An antibody Fv against a Mastigocoleus MmgE/PrpD family protein

The target is an MmgE/PrpD family protein from Mastigocoleus sp. MO_188.B34, possibly a single domain of it: MNNEFTEWSQSLAEQAQKEVQQEIAMHKLNGQPIFYEEDNMLIMENPDGKRFEYRLEDGKVQIIRELDK

The starting design pairs a heavy chain (HC) and a light chain (LC) variable domain: VH: EVQLVESGGGLVQPGKSLKLSCEASGFIFGIFGMHWVRQAPGRGLESVAYINHDGSSTKYADAVKGRFTVSRDNAKNLLFLQMNILKSEDTAMYYCARITTQSSYWGQGTMVTVSS VL: DIQMTQSPSSLPASLGDRVTINCQASQDIGDRLNWYQQKPGKAPKLLIYYADKLDDGVPSRFSGSGSGRDSSFTISSLESEDIGSYYCQQVKKSLTTFGPGTKLEIK

The two are predicted to dock like this:
Amino acid sequence: MNNEFTEWSQSLAEQAQKEVQQEIAMHKLNGQPIFYEEDNMLIMENPDGKRFEYRLEDGKVQIIRELDK
Amino acid sequence: EVQLVESGGGLVQPGKSLKLSCEASGFIFGIFGMHWVRQAPGRGLESVAYINHDGSSTKYADAVKGRFTVSRDNAKNLLFLQMNILKSEDTAMYYCARITTQSSYWGQGTMVTVSS
Amino acid sequence: DIQMTQSPSSLPASLGDRVTINCQASQDIGDRLNWYQQKPGKAPKLLIYYADKLDDGVPSRFSGSGSGRDSSFTISSLESEDIGSYYCQQVKKSLTTFGPGTKLEIK
């Protein structure tokens, strides 16, 4: 696996900080999704709280499925 | 570049304690869960502990429950494994790892030897 | 916990052989399965994720298949650099578990 996640995370960094809690708060205030891992699974969470499993393909986010709350 | 560097291994007597550390760099540490995996000499890989991205959830292998505690300091990019009441069967190389359904990054390991 | 088994435990083979390693889970893990190669004294190297996806830079002679409880890993034509130990790993649950390993040796 190359450094695609780090590059993708850094492309988001224009609005984000390295500290996770500050990053989460800033993304929610800006109306942007947040990205994290839980139980080995890559998760995208929208500002409305909906959560999706995603996969990185060629540095791009691909949604696999919506997750239950 | 993702880097994970373990430290804190060594020779200890049974019943004693040891604390391992793992320093992470090259990625946003606080959005990933982290794993400790061990390998006894000449043996296979064994998961030891998992901690989620913010430290609110931990899981342990049955062999270490009640003796080992995984923790993290996201402000310092550090992962820890507190090992109490060590036994000879805990002798192993201990790896810090970032494991997902899509990727796996491992440190070089730190050796723990429990022997009288 | 999800128990993982592997067969065979030791696999002597000749260069150019087709090699298959099988992995079984105690319950349905879907495609949440990784395959690793490990050389002596080194950390494991991820070869396959999602049961059948090659990690970047992994040669195409490696492949994986399966889902649910039964998975397999194949080297289509064994090369000398493929000697080592191979592990499957379920990643469906947060505490992952590994198969016991397969030691691949040249006959």
């Amino acid at each position: 696996m190359n450094n695609e996640f780090t590059e993708w995370s850094q492309s988001l960094a224009e609005q984000a900080q390295k500290e996770v809690q500050q990053e989460i708060a800033m993304h929610k205030l800006n109306g942007q999704p947040i990205f994290y891992e839980e139980d080995n699974m890559l998760i995208m969470e929208n500002p409305d709280g909906k959560r999706f499993e995603y996969r990185l393909e060629d540095g791009k986010v691909q949604i696999i499925r919506e997750l239950d709350k | 570049e993702v880097q994970l560097v373990e430290s804190g291994g060594g020779l200890v007597q049974p019943g004693k304690s040891l604390k391992l550390s793992c320093e992470a760099s090259g990625f946003i540490f606080g959005i990933f869960g982290m794993h400790w995996v061990r390998q006894a000499p000449g043996r296979g890989l064994e998961s030891v502990a998992y901690i989620n991205h913010d430290g609110s959830s931990t899981k342990y292998a049955d062999a270490v429950k009640g003796r080992f505690t995984v923790s993290r300091d996201n402000a310092k990019n550090l992962l820890f494994l507190q090992m109490n009441i060590l036994k000879s069967e805990d002798t192993a190389m201990y790896y810090c790892a970032r494991i997902t359904t899509q990727s796996s990054y491992w440190g070089q390991g730190t050796m723990v030897t429990v022997s009288s | 916990d999800i128990q993982m088994t592997q067969s065979p435990s030791s696999l002597p083979a000749s260069l150019g052989d087709r090699v298959t390693i099988n992995c079984q889970a105690s319950q349905d893990i879907g495609d949440r399965l990784n395959w690793y190669q490990q050389k002596p004294g080194k950390a494991p190297k991820l070869l396959i994720y999602y049961a059948d996806k090659l990690d970047d830079g992994v040669p195409s002679r490696f492949s994986g298949s399966g889902s649910g409880r039964d998975s397999s890993f194949t080297i289509s034509s064994l090369e000398s650099e493929d000697i080592g130990s191979y592990y499957c790993q379920q990643v469906k649950k947060s505490l992952t578990t590994f198969g016991p390993g397969t030691k691949l040796e040249i006959k």

Numbering is sequential along each chain, and residues without HC or LC belong to the target. All structures and outcomes here are model predictions, untested by experiment.

The Fv sits over the target's D39–N40 loop and neighbouring strands. HC H35 and the backbones of HC T101, LC V91 and LC K93 hydrogen-bond to N40, while the backbones of HC I31 and HC G33 hold E37. HC Q102 reaches the Y54–L56 strand, where LC Y50 and LC R32 engage nearby E53. Each variant is built on and compared with the incumbent, the best design so far.

1. HC I31K + LC R32K. Computed binding goes up, and both edits enter the incumbent. In CDR-H1, HC K31 gives up packing on F5 but hydrogen-bonds to the F35 backbone, keeping its contacts with Y36 and E37. In CDR-L1, LC K32 preserves the salt bridge to E53. The pose shifts, LC S94 gains a backbone hydrogen bond to N40, and HC I28 leaves S9. Neither edit can be credited separately.

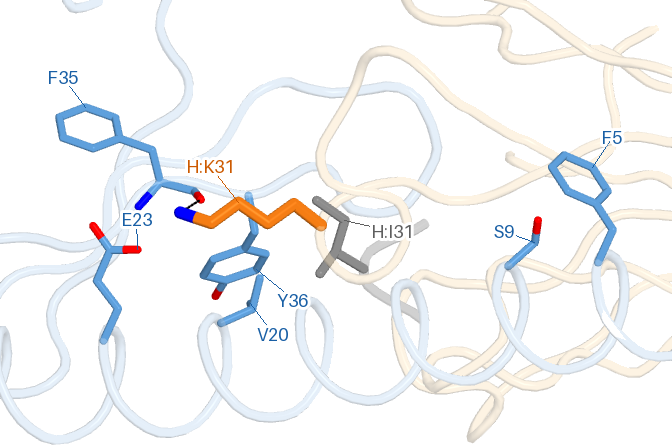
HC I31K beside target F5, E23, F35 and Y36, with the old side chain gray, the new one orange and target residues blue. In every panel, a dashed line is a polar contact in that particular model; a bond that most other predictions lack is treated as absent in the text.

2. LC Y50K. Computed binding goes down. The CDR-L2 tyrosine hydrogen-bonds to E53 and packs on R55 and I64. Lysine loses all this and puts a positive charge near R55, probably an unfavorable pairing. HC Q102 also loses its bond to the L56 backbone.

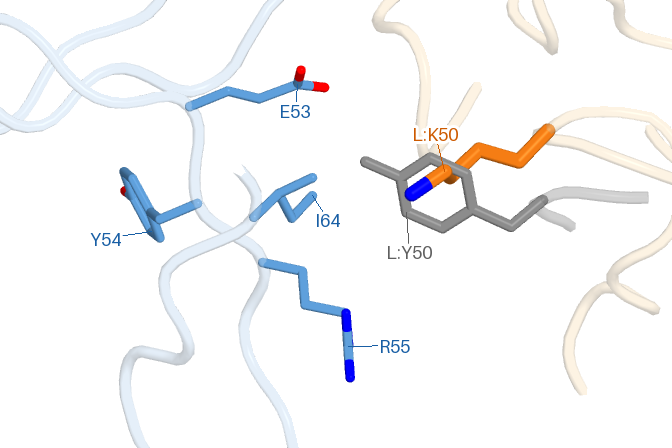
LC Y50K with target E53, R55 and I64.

3. LC V91L. This edit raises computed binding and is carried forward. The CDR-L3 residue keeps its backbone hydrogen bond to N40 and now packs against it too, suggesting that the longer side chain fills spare room. HC T101 gains a bond to the N40 backbone, and LC D31 a salt bridge to R65. HC Q102 trades its Y54 bond for packing on L56.

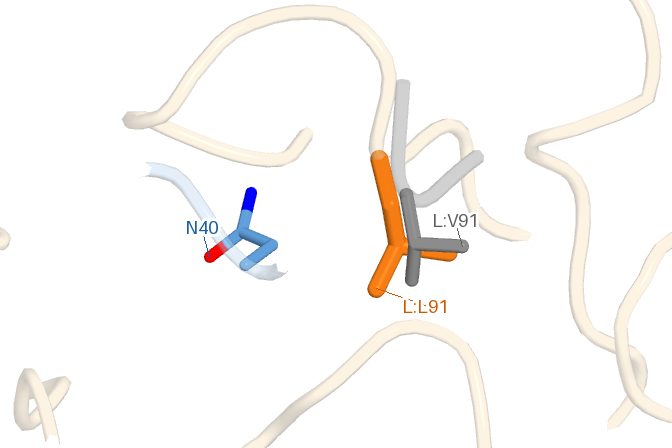
LC V91L next to target N40.

4. LC L91F. Computed binding drops sharply. The model cannot place this variant reliably, so there are no new contacts to read. The space beside N40 plausibly accommodates leucine but not a rigid aromatic ring.

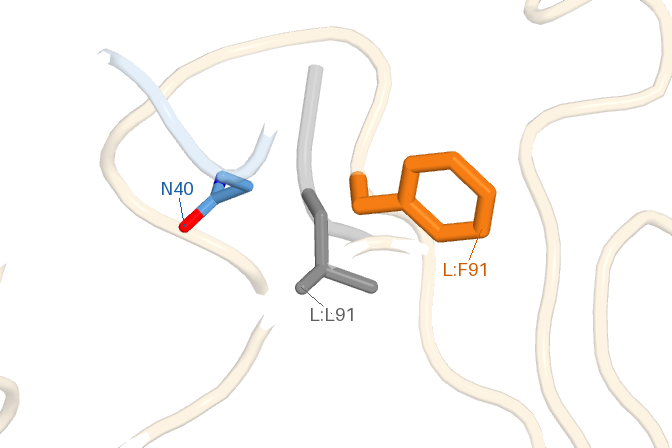
LC L91F next to target N40.

5. HC F32Y. Computed binding holds about level, and the incumbent stays. Either ring at this CDR-H1 position packs on E37, and the added hydroxyl finds no evident partner.

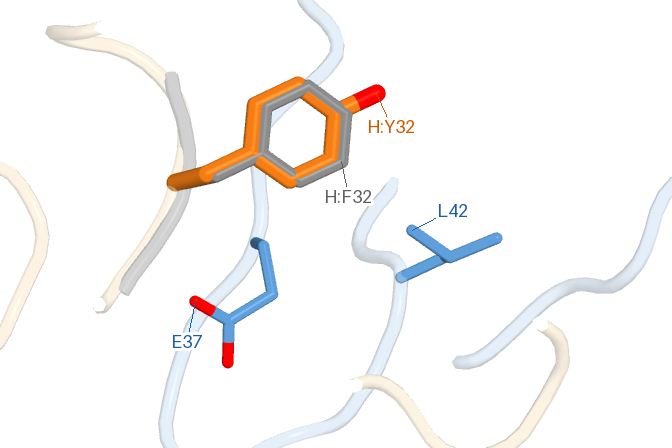
HC F32Y with target E37 and L42.

6. HC F32Y + LC S94H. The pair sends computed binding far down. HC Y32 still packs on E37. In CDR-L3, LC H94 packs on D39 as serine does, but both it and LC K93 lose their backbone bonds to N40. New packing elsewhere, including HC T100 on E37, does not compensate. Since HC F32Y alone is neutral, the histidine is the likely cause.

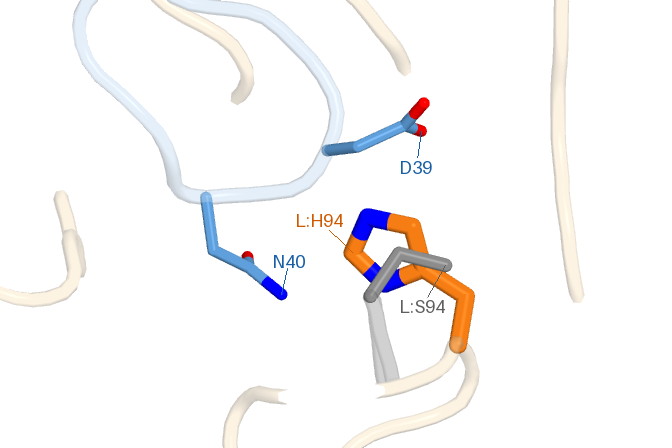
LC S94H with target D39 and N40.

7. LC S94T. Computed binding falls. Threonine hydrogen-bonds to D39, yet the same backbone bonds from LC positions 93 and 94 to N40 disappear, along with the LC D31–R65 salt bridge. Both replacements for serine are larger, so its small size may be what lets this loop close around N40.

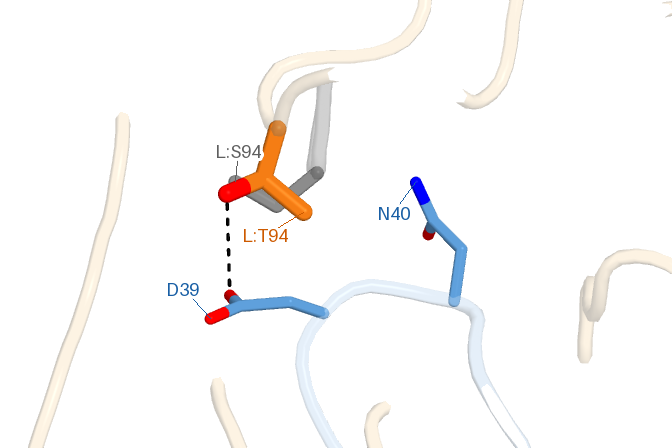
LC S94T with target D39 and N40.

8. LC T96R. The result is a steep fall in computed binding. The CDR-L3 threonine only grazes N40, and with arginine no dependable pose emerges. Although acidic target residues lie nearby, such a long side chain may crowd the site that receives the loop.

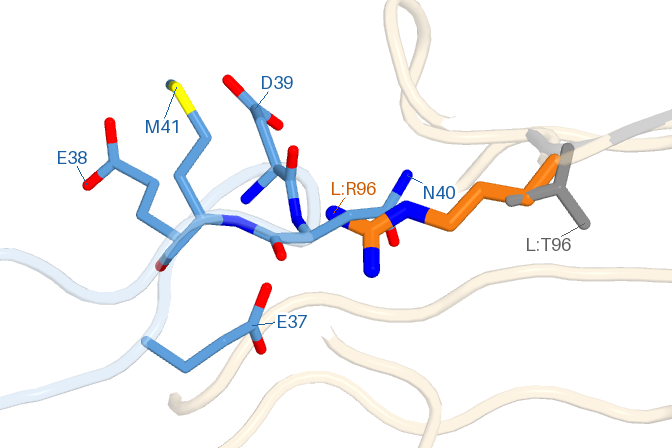
LC T96R laid onto the incumbent's pose, with target E37, D39 and N40.

9. HC H53R. Computed binding goes up, making this variant the incumbent. The CDR-H2 histidine hardly reaches Y36 and E37. Arginine packs on Y36, hydrogen-bonds to the E37 backbone and forms a salt bridge with E38. Its length and charge appear to suit this acidic strand, outweighing a lost bond from HC Y50 to the D39 backbone.

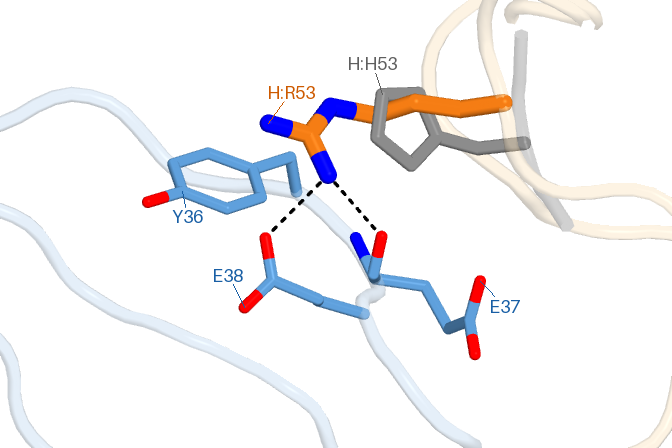
HC H53R with target Y36, E37 and E38.

10. HC T100I + LC K93E. Together these lower computed binding greatly. In CDR-H3, isoleucine extends the threonine's packing on L42 to E37 and N40, while LC E93 keeps the backbone bond to N40. The contacts do not explain the loss. A greasy side chain against polar groups, or an added negative charge near an acidic loop, could be responsible.

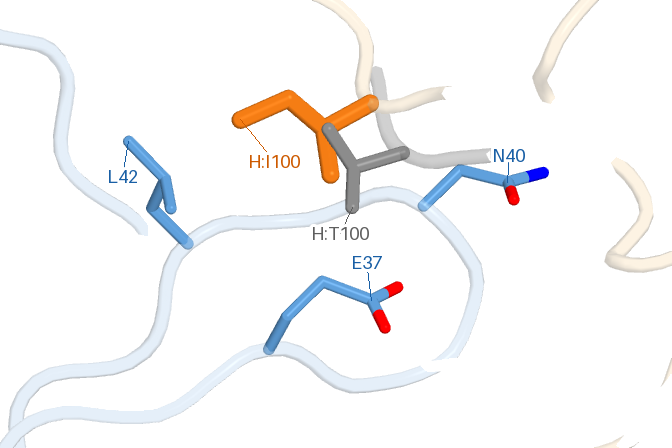
HC T100I with target E37, N40 and L42.

11. HC Q102N. Computed binding goes down by a wide margin. The CDR-H3 glutamine packs on L42, R55 and L56 and hydrogen-bonds to the L56 backbone. Asparagine, one methylene shorter, instead bonds to the Y54 backbone and packs on R55 and I64. The pose shifts, and LC K32 loses both its E53 salt bridge and its packing on M41. Glutamine's reach seems to help keep the interface in register.

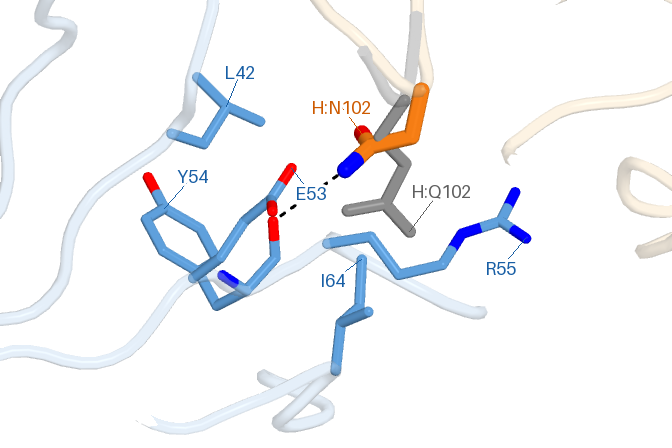
HC Q102N, with the old binder laid onto the new pose, beside target L42, Y54, R55 and I64.

12. HC T101F. Computed binding is essentially unchanged, and the edit is not kept. Phenylalanine retains the backbone pairing with N40 and replaces threonine's additional hydrogen bond with packing on N40, M41 and E53. HC Y50 gains bonds to E37 and D39, but the incumbent's HC K31–E23 and LC D31–R65 salt bridges are lost. Gains and losses apparently cancel.

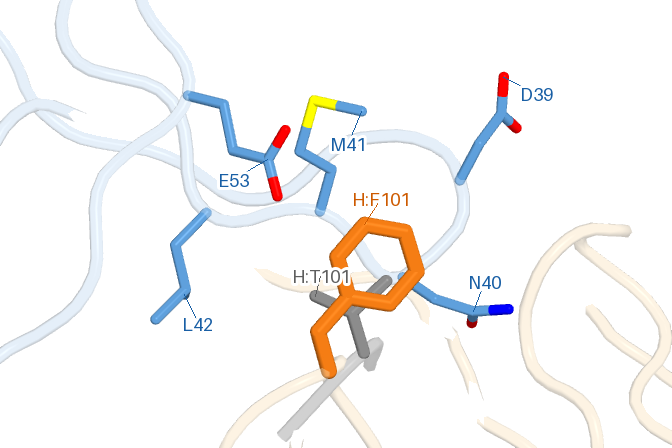
HC T101F with target N40, M41 and E53.

13. LC K32R. Restoring the starting residue brings computed binding down. Both side chains pack on M41, form a salt bridge with E53 and lie near the like charge of R65, so their contacts do not explain the difference. Elsewhere, HC Q102 exchanges L56 packing for a Y54 backbone bond. This variant isolates a preference for lysine, at least in the present incumbent.

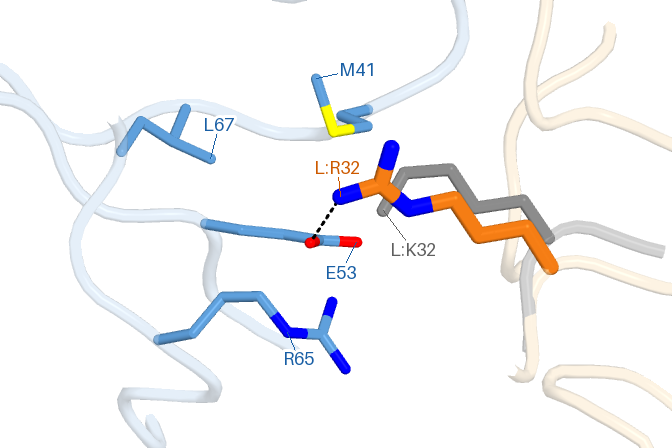
LC K32R with target M41, E53 and R65.

14. HC F29Y + HC T101F. Computed binding stays about the same, so neither edit is adopted. In CDR-H1, HC F29 merely brushes Q17, and tyrosine makes no lasting contact. HC F101 again packs on N40, M41 and E53. As HC T101F alone is also neutral, the tyrosine seems to matter little.

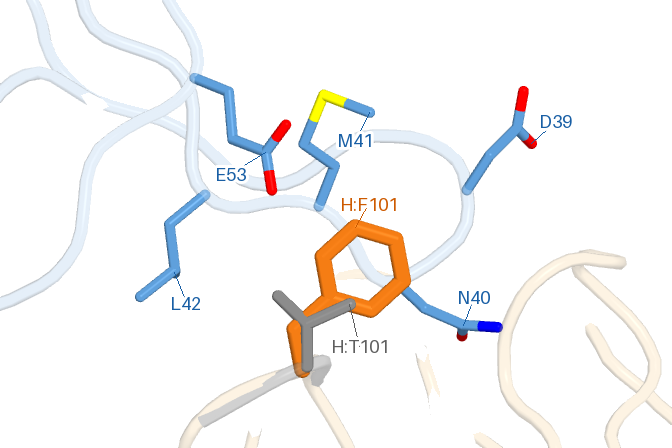
HC T101F with target N40, M41 and E53.

15. HC G33V + LC Y50W. A large decline in computed binding follows. HC V33 keeps the CDR-H1 backbone bond to E37 and adds packing there. LC W50 still packs on E53, R55 and I64 but loses the hydrogen bond to E53. HC T101 also loses a bond to N40. Crowding by valine or the missing tyrosine hydroxyl might be to blame, but the effects cannot be separated.

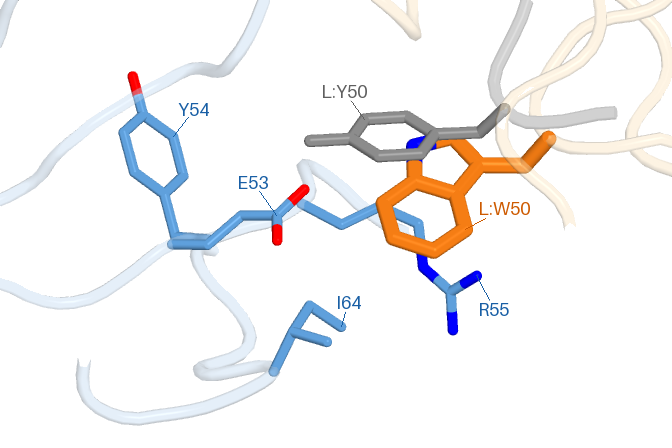
LC Y50W with target E53, R55 and I64.

16. HC I28T + LC K32Y. Computed binding goes far down. In CDR-H1, HC I28 has only a glancing contact with A16, and threonine has no steady one. LC Y32 hydrogen-bonds to E53 and R65 but gives up lysine's salt bridge and M41 packing. The HC K31–E23 salt bridge also disappears. Losing the charge beside E53 is a plausible cause, though neither edit is tested alone.

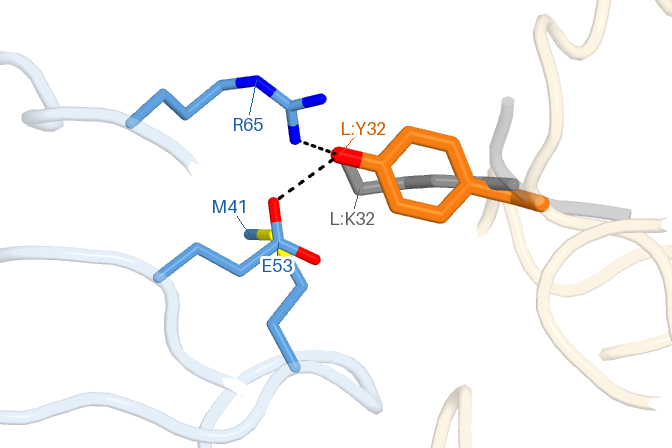
LC K32Y with target M41, E53 and R65.

The best design overall is variant 9, carrying HC I31K + HC H53R + LC R32K + LC V91L: VH: EVQLVESGGGLVQPGKSLKLSCEASGFIFGKFGMHWVRQAPGRGLESVAYINRDGSSTKYADAVKGRFTVSRDNAKNLLFLQMNILKSEDTAMYYCARITTQSSYWGQGTMVTVSS VL: DIQMTQSPSSLPASLGDRVTINCQASQDIGDKLNWYQQKPGKAPKLLIYYADKLDDGVPSRFSGSGSGRDSSFTISSLESEDIGSYYCQQLKKSLTTFGPGTKLEIK

Its computed binding is far above that of the start, with moderate confidence in the modelled interface.

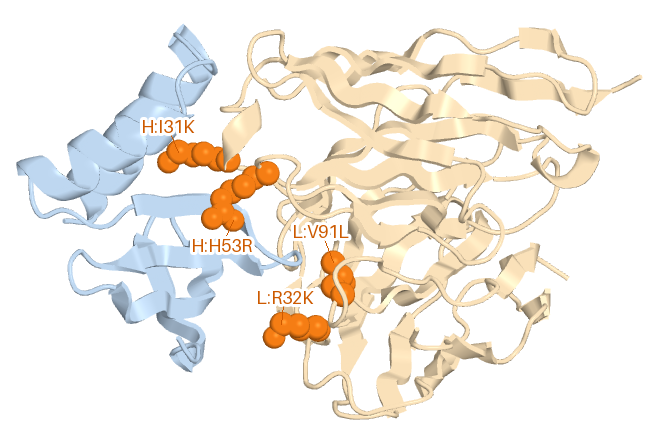
The whole final complex, with the target pale blue, the binder pale orange and side chains that differ from the start as orange spheres.

The predictions favor a binder that encloses target N40 in hydrogen bonds, from HC H35, HC T101 and the CDR-L3 backbone. Fit appears tight here, with leucine preferred at LC 91 and serine at LC 94. Along the acidic flanks, the favored design places long cationic side chains: arginine at HC 53 for E38, lysine at LC 32 for E53, and lysine at HC 31 for E23, though that last edit is never isolated. The Y54–L56 strand is best met by glutamine at HC 102 and by tyrosine at LC 50, which combines packing with a bond to E53.

An aromatic ring is tolerated at HC 32 and HC 101, but the substitutions tried there bring no predicted gain. The predictions argue against extra bulk at LC 91 beyond leucine or at LC 94, arginine at LC 96, lysine at LC 50 facing R55, and a shorter side chain at HC 102.